Interviewer: How does a small helical binder hold on to a surface that mixes charged side chains, nonpolar patches and exposed backbone, each with different needs once water is displaced? That is the problem posed by this site on a SpoVT-AbrB domain-containing protein from Bacillaceae.

The target sequence is: MSSMVCETRTFNKSGTITLPYKWRQQFGLLPGRLAELIYRNNCLTIKQAVTESTHNKRYISEKGTVHIPKELRDEMGITHHSPYSIHINEKEKCFVIKTE

The starting minibinder, 78 residues long, is: SNRRETKKESRMALLNARQLRRSLERGKMDLPDAIAWIAQVKYMLKNGDYSGEEKRELRDFLRKLRRAKRRFEREENQ

Predicted starting complex, target first:
């Protein structure tokens, strides 16, 4: 499974991530739709929510922004200023957030 | 088609909100969570397909979230 680095950033105080427009359109991650957030193996996957899943789900804002819940921020060990990289996986139609 | 998608999204959102309400009750929410969920519940009430009883449930949760937000804000000032 391969993915491409799209961008590197630092986490903000509000705990939100704005998804790059080009790929979020391709992945169906549209404003007003639900994204699901899956953390495992030091990677946070953000993809279109499915009804059967019990993973954390967050609305995508009008600006394409997703909030990362405290529960996940604690598991990821992230705070304000923590660095992260945004990767895309076109085959799986998801974003992968890595904190290294 | 759009109505069917709206009903599915509304169902998923409601179940998710109930999970988060439990997180609030267990003390696992912080200020950024409260701010984000107030916005999300307001969006649900404006755009979702909910019964009167479900809307009352969401409005009650919204009140609790606003109280929690005020509490968290006071705690940050200490």
């Amino acid at each position: 499974m391969s993915s491409m680095v799209c961008e590197t950033r630092t986490f903000n105080k509000s705990g939100t991530i704005t998804l790059p427009y080009k790929w979020r359109q391709q992945f169906g991650l549209l404003p007003g739709r639900l994204a699901e957030l899956i953390y495992r193996n030091n990677c946070l996957t953000i993809k279109q929510a499915v009804t059967e899943s019990t993973h954390n789900k967050r609305y995508i804002s009008e600006k394409g922004t997703v909030h990362i819940p405290k529960e996940l921020r604690d598991e990821m060990g992230i705070t304000h200023h923590s660095p992260y990289s945004i990767h895309i996986n076109e085959k799986e139609k998801c974003f992968v957030i890595k904190t290294e | 088609s759009n109505r069917r998608e709206t009903k599915k999204e509304s169902r998923m959102a409601l179940l998710n909100a109930r999970q988060l309400r439990r997180s609030l009750e267990r003390g696992k929410m912080d200020l950024p969570d409260a701010i984000a969920w107030i916005a999300q519940v307001k969006y649900m009430l404006k755009n979702g397909d909910y019964s009167g009883e479900e809307k009352r449930e969401l409005r009650d949760f919204l009140r609790k979230l606003r109280r929690a937000k005020r509490r968290f804000e006071r705690e940050e000032n200490q």

Designer: All the structures and binding effects here come from computer prediction, with no laboratory measurement behind them. Each step makes one or more swaps in the incumbent, the best design so far, and is judged against it.

Interviewer: Would you expect A13E to loosen the binder's hold?

Designer: Yes, the predicted hold loosens. Ala13, in the binder's first helix, rests against target Tyr59. Glutamate keeps that contact, adds a hydrogen bond to it and reaches target Leu34, but binder Met12, Tyr43 and Met44 each lose some packing. A long, charged side chain may sit awkwardly beside this nonpolar patch. Alanine stays.

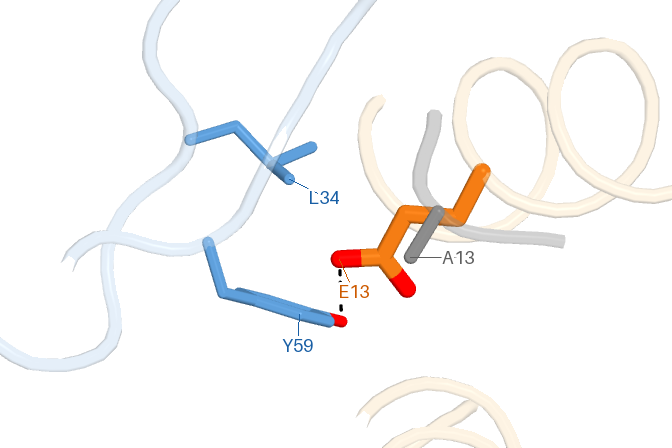
A13E is shown with the old side chain in gray, the new one in orange, and target Leu34 and Tyr59 in blue. In every panel, a dashed line is a polar contact in that particular model; the discussion ignores those that don't recur across predictions.

Interviewer: Up, down or flat: where does D30E take binding?

Designer: Far down, in the prediction. Asp30, in the loop between the binder's helices, lies against target Lys70 and forms a salt bridge with target Arg73. Glutamate has the same charge and one more methylene group, yet the variant cannot be placed reliably on the target. I infer that length matters here.

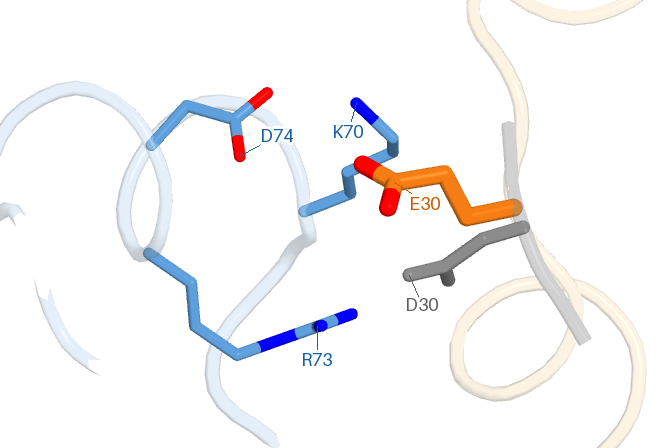
D30E is overlaid on the earlier design's pose, beside target Lys70, Arg73 and Asp74.

Interviewer: Is D30N bad news for binding?

Designer: Yes, modelled binding suffers badly, and again no dependable pose emerges. Asparagine is about the size of aspartate but has no charge to pair with target Arg73. The two swaps together suggest that this position needs both a short side chain and a negative charge.

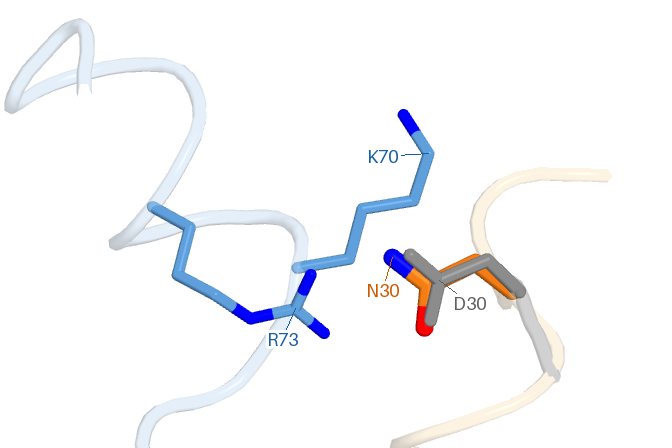
D30N is overlaid on the earlier design's pose, beside target Lys70 and Arg73.

Interviewer: In your view, is L20E a gain or a loss?

Designer: A large predicted gain. Leu20, in the binder's first helix, only grazes target Arg58, whereas glutamate settles against it and forms a salt bridge. Binder Gln40 also picks up a hydrogen bond to the backbone of target Tyr59. Giving the arginine a charged partner probably explains the gain, and this variant becomes the incumbent.

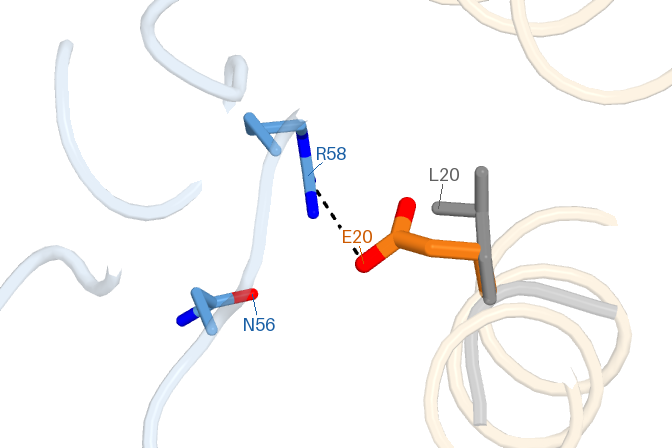
L20E is shown with target Asn56 and Arg58.

Interviewer: Evaluate the effect of N16S on affinity.

Designer: Computed affinity decreases. Asn16, in the binder's first helix, leans on target Lys57 and hydrogen-bonds to its backbone. Serine hardly reaches that residue, and binder Glu20 loses its packing against target Arg58. Serine can form hydrogen bonds too, but it appears too short for this one.

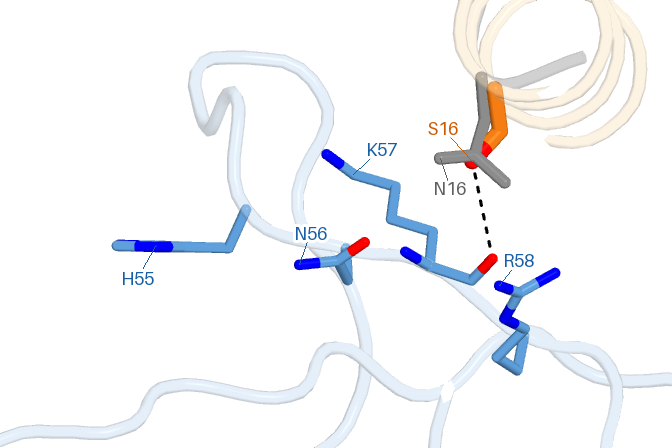
N16S is shown with target His55, Asn56, Lys57 and Arg58.

Interviewer: Which binds more tightly, the incumbent or a variant with D33E and A36I?

Designer: The incumbent, by a wide predicted margin. Both swaps lie in the second helix. Binder Asp33 hydrogen-bonds to the target's His67 and Lys70 backbone, touches its Pro69 and pairs with its Arg73. Glutamate keeps the backbone bond, loses the His67 bond and pairs with target Arg58 instead. Binder position 36 meets target His67 either way. The rearranged polar network is a plausible cause, but I cannot separate it from isoleucine's added bulk.

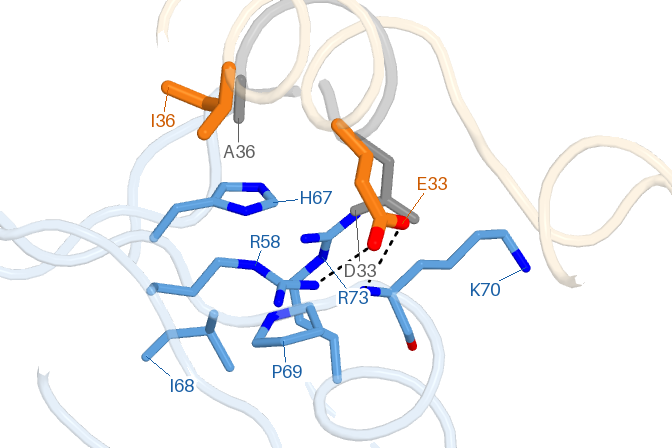
D33E and A36I are shown with target Arg58, His67, Pro69, Lys70 and Arg73.

Interviewer: Would E5L together with M12Q loosen the hold?

Designer: Yes, the modelled hold loosens greatly. Binder Glu5, near the amino terminus, has no lasting contact, and leucine merely brushes target Gly32. Binder Met12, in the first helix, spreads across target Leu34, Ala49, Val50, Thr51 and Lys57. Glutamine hydrogen-bonds to the Thr51 backbone but leaves the first three, all nonpolar. Binder Glu9 also loses its salt bridge to target Arg33. I suspect the lost hydrophobic packing, though either swap could contribute.

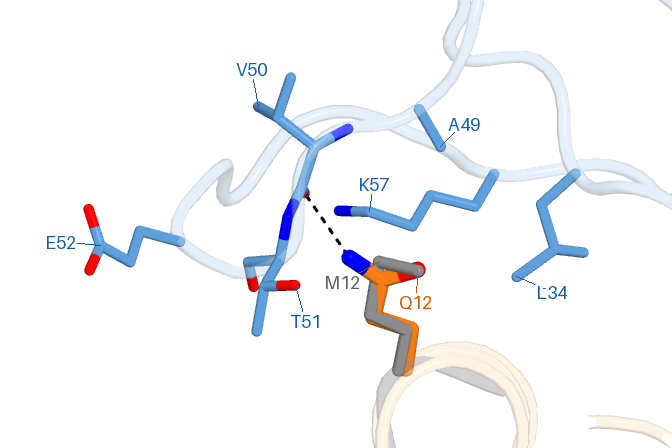
M12Q is shown with target Leu34, Ala49, Val50, Thr51 and Lys57.

Interviewer: Does Q40D send binding up, down or leave it flat?

Designer: Up, according to the prediction. Gln40, in the binder's second helix, touches target Arg58 and Tyr59 and hydrogen-bonds to the latter's backbone. Aspartate trades that bond for a salt bridge to Arg58 while staying against Tyr59. Binder Glu20 loses its own bridge to that arginine, and binder Ser23 gains a hydrogen bond to target Glu71. The exchange seems favorable overall, and Asp40 joins Glu20 in the incumbent.

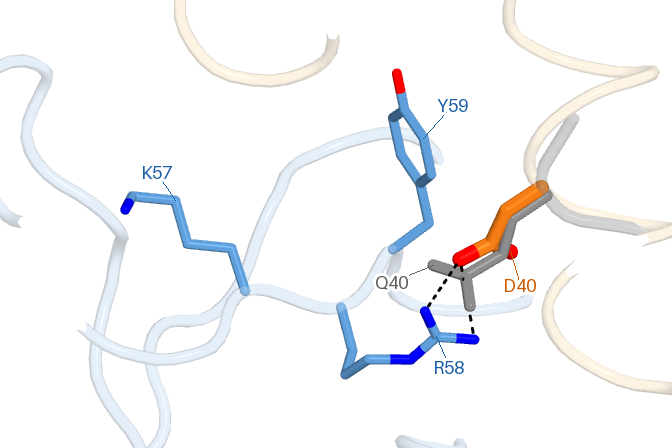
Q40D is shown with target Lys57, Arg58 and Tyr59.

Interviewer: Is combining K28Y and D30E bad news?

Designer: Yes, predicted binding suffers severely. In the binder's loop, Lys28 touches target Glu71 and Asp30 pairs with target Arg73. The variant has no trustworthy pose from which to read new contacts. D30E is very costly alone in an earlier step, so this says little about the tyrosine.

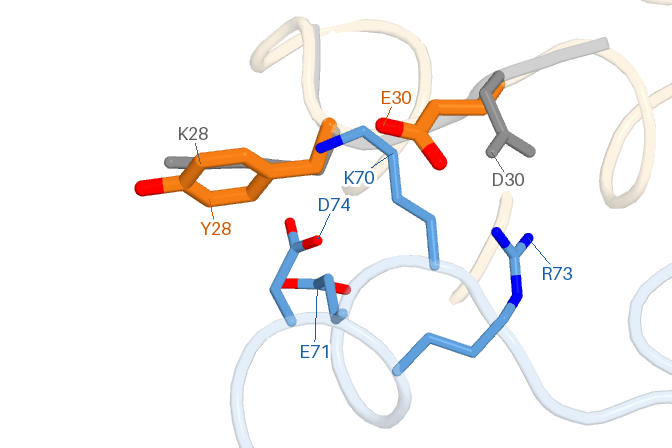
K28Y and D30E are overlaid on the earlier design's pose, near target Lys70, Glu71, Arg73 and Asp74.

Interviewer: Would you call D40W a gain or a loss?

Designer: A large computed loss. Tryptophan still meets target Tyr59 but cannot replace aspartate's salt bridge to target Arg58. Binder Glu20 resumes pairing with that arginine, while the binder's amino terminus loses contacts with target Arg33 and Glu62. Missing charge and added bulk may both count against it.

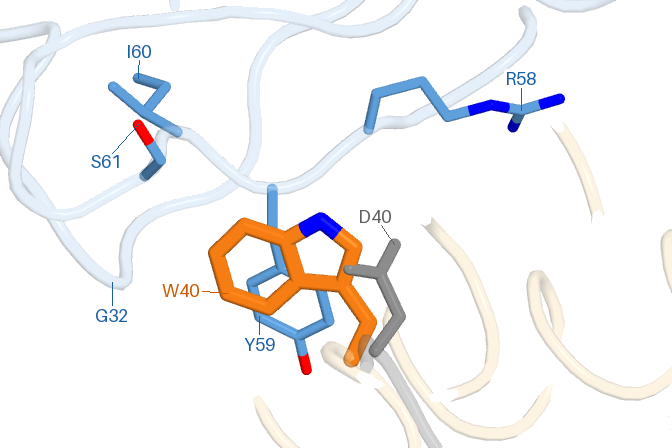
D40W is shown with target Gly32, Arg58, Tyr59, Ile60 and Ser61.

Interviewer: Assess what D40H does to affinity.

Designer: Predicted affinity decreases. Histidine likewise keeps the contact with target Tyr59 and gives up the bridge to target Arg58. Binder Glu20 takes over again, and binder Ser23 loses its bond to target Glu71. Apparently one acid near the arginine serves less well than two, so Asp40 stays in the binder.

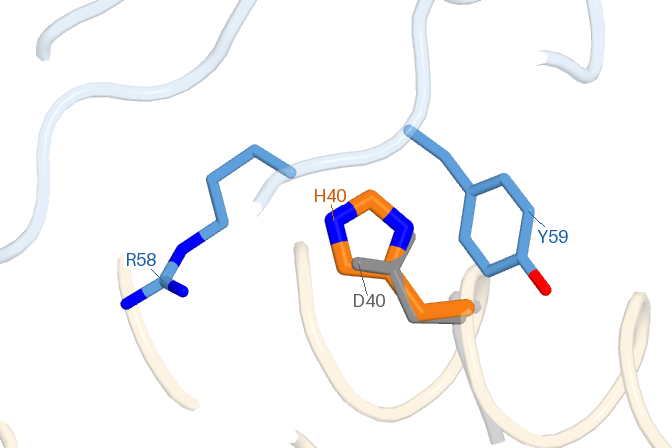
D40H is shown with target Arg58 and Tyr59.

Interviewer: Compare D30T plus Y43R with the incumbent. Which holds more tightly?

Designer: The incumbent is predicted to hold far more tightly. Threonine removes the charge that pairs with target Arg73. Arginine replaces a second-helix ring lying on target Gly32 and Tyr59, bringing positive charge to a site already rich in it. Either could hurt, and with the variant's placement uncertain I cannot apportion the loss.

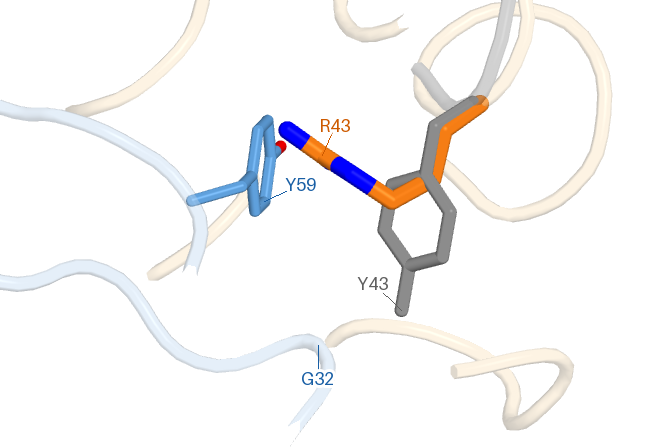
Y43R is overlaid on the earlier design's pose, beside target Gly32 and Tyr59.

Interviewer: Do you expect R3H with W37Y to loosen the hold?

Designer: No, the predicted hold tightens. Binder Arg3, in the amino-terminal loop, sits close to the like charge of target Arg33, whereas histidine hydrogen-bonds to it. In the second helix, tyrosine lies against target Arg58 as tryptophan does, and binder Glu20 regains its salt bridge there. Reduced repulsion and a smaller ring might each help, but neither is isolated. Both swaps enter the incumbent.

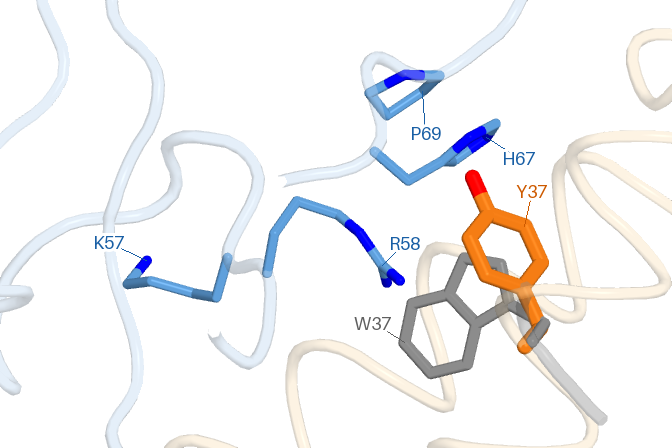
W37Y is shown with target Lys57, Arg58, His67 and Pro69.

Interviewer: Up, down or flat for M12Y?

Designer: About flat, as modelled. Tyrosine gives up methionine's contacts with target Leu34, Ala49 and Lys57. It lies along target Val50, Thr51 and Glu52 and hydrogen-bonds to the Val50 backbone, while binder Arg11 gains a salt bridge to Glu52 on the target. Gains and losses seem to cancel, and the incumbent keeps methionine.

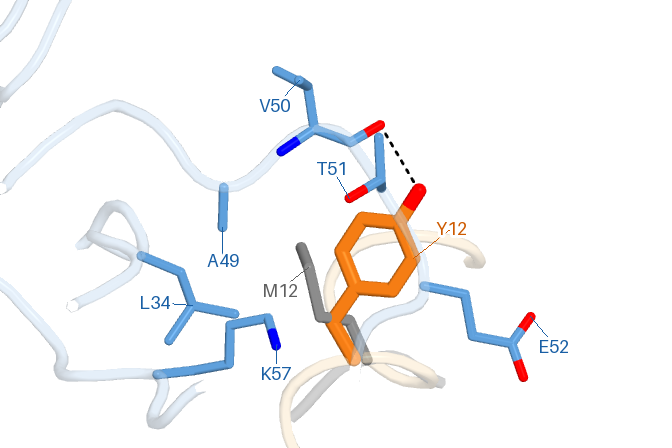
M12Y is shown with target Leu34, Ala49, Val50, Thr51, Glu52 and Lys57.

Interviewer: Frankly, is K28E bad news?

Designer: No, the prediction is roughly neutral. Binder Lys28 forms a salt bridge with target Glu71 in the incumbent. Glutamate loses it and only skims target Lys70, and binder Ser23 loses its hydrogen bond to target Glu71. Those contacts may be worth little, perhaps because water competes well for them. Lysine stays.

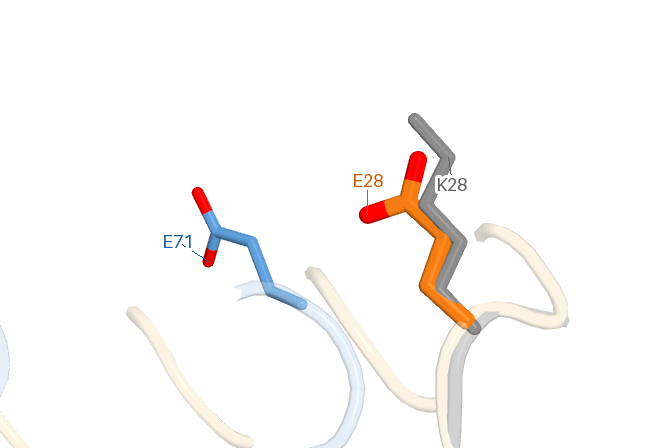
K28E is shown with target Glu71.

Interviewer: Is A13V a gain or a loss, as you see it?

Designer: Seemingly neither; it is a wash in the prediction. Binder Ala13 now makes only glancing contact with target Leu34 and Tyr59. Valine fits against both, but binder Met12 loses touch with target Leu34 and Val50. Packing appears to be redistributed with no net benefit, so alanine remains.

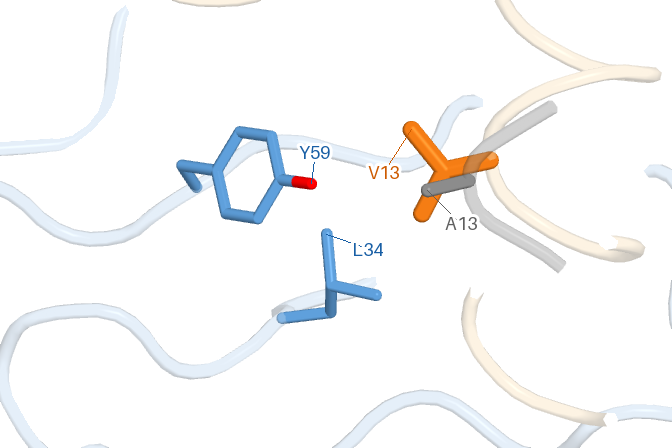
A13V is shown with target Leu34 and Tyr59.

Interviewer: What is the effect of Y43Q on affinity?

Designer: There is no discernible change in computed affinity. Binder Tyr43 hydrogen-bonds to the backbone of target Gly32 and rests on that residue and target Tyr59. Glutamine preserves the bond and the Tyr59 contact, which suggests that the ring is dispensable. The incumbent is unchanged.

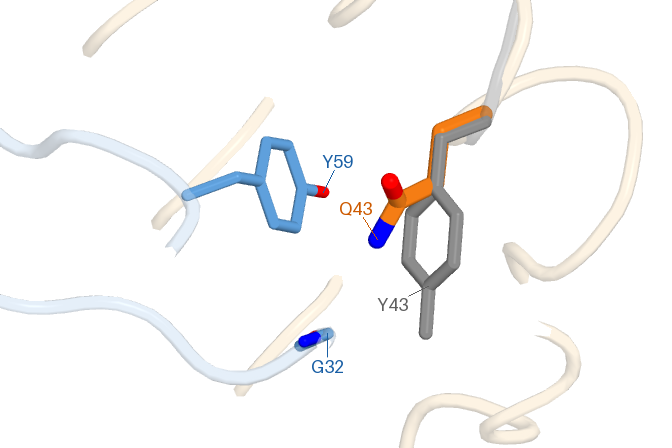
Y43Q is shown with target Gly32 and Tyr59.

Interviewer: Which binds more tightly, A13Y with D30E or the incumbent?

Designer: The incumbent, and the predicted gap is large. The new tyrosine meets target Leu34 and Tyr59 and bonds to the backbone of target Gly32. The glutamate bridges to target Lys70 as well as Arg73. Binder Met12 slips off target Val50, and binder Asp33 off target Pro69, but these contacts do not explain so large a drop. It matches the other D30E variants, leaving the tyrosine's share unknown.

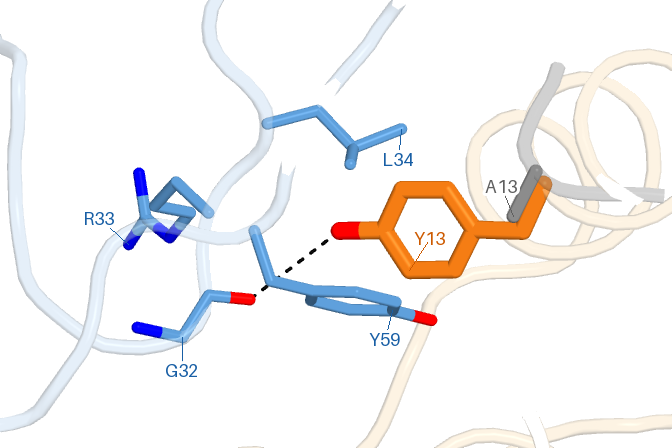
A13Y is shown with target Gly32, Arg33, Leu34 and Tyr59.

Interviewer: Would H3K together with D40Q loosen the hold?

Designer: Yes, it is expected to loosen. Binder His3 hydrogen-bonds to target Arg33, while lysine finds no stable partner, possibly because of like-charge repulsion. Glutamine stays against target Tyr59 but forfeits the salt bridge from binder Asp40 to target Arg58. Both losses may contribute, and neither swap is kept.

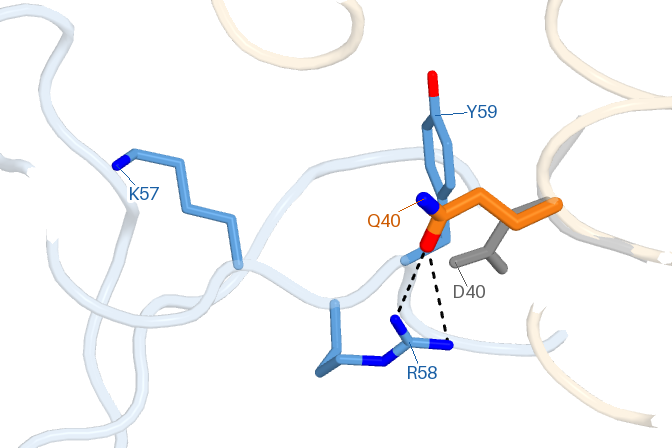
D40Q is shown with target Lys57, Arg58 and Tyr59.

Interviewer: Which design ranks highest overall?

Designer: The one carrying R3H, L20E, W37Y and Q40D. It is predicted to bind far better than the starting design, and its interface is modelled with confidence.

Its sequence is: SNHRETKKESRMALLNARQERRSLERGKMDLPDAIAYIADVKYMLKNGDYSGEEKRELRDFLRKLRRAKRRFEREENQ

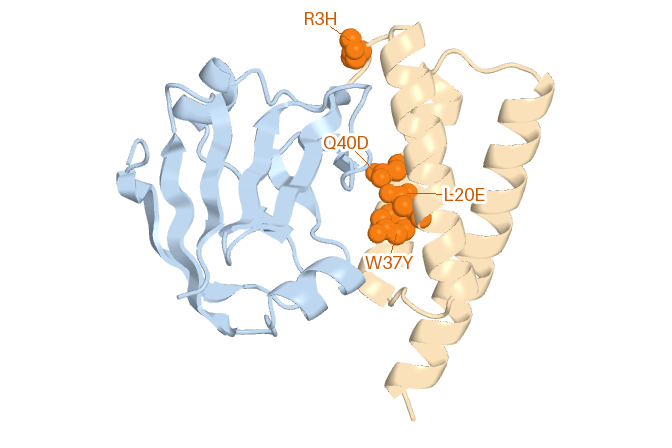
The whole final complex is shown with the target in pale blue, the binder in pale orange, and the side chains that differ from the start as orange spheres.

Interviewer: What does this target want from a binder?

Designer: The predictions favor well-placed acids facing its arginines. Binder Glu20 and Asp40 both pair with target Arg58, with binder Tyr37 alongside. Binder Asp30 and Asp33 engage target Lys70 and Arg73. The case for a short acid is strongest at position 30, since position 33 changes only as part of a pair.

They also favor binder Asn16, which reaches the backbone of target Lys57, and a large side chain with nonpolar surface at binder position 12, methionine or tyrosine, near target Val50. Binder position 13 suits alanine or valine. There is some freedom at binder positions 28 and 43, where glutamate and glutamine respectively make little difference.

On the binder, the predictions argue against lengthening or neutralizing Asp30, shortening Asn16, and placing glutamate at position 13 or a ring at position 40. More tentatively, since the evidence comes from paired swaps, they favor His3 over a positively charged side chain facing target Arg33.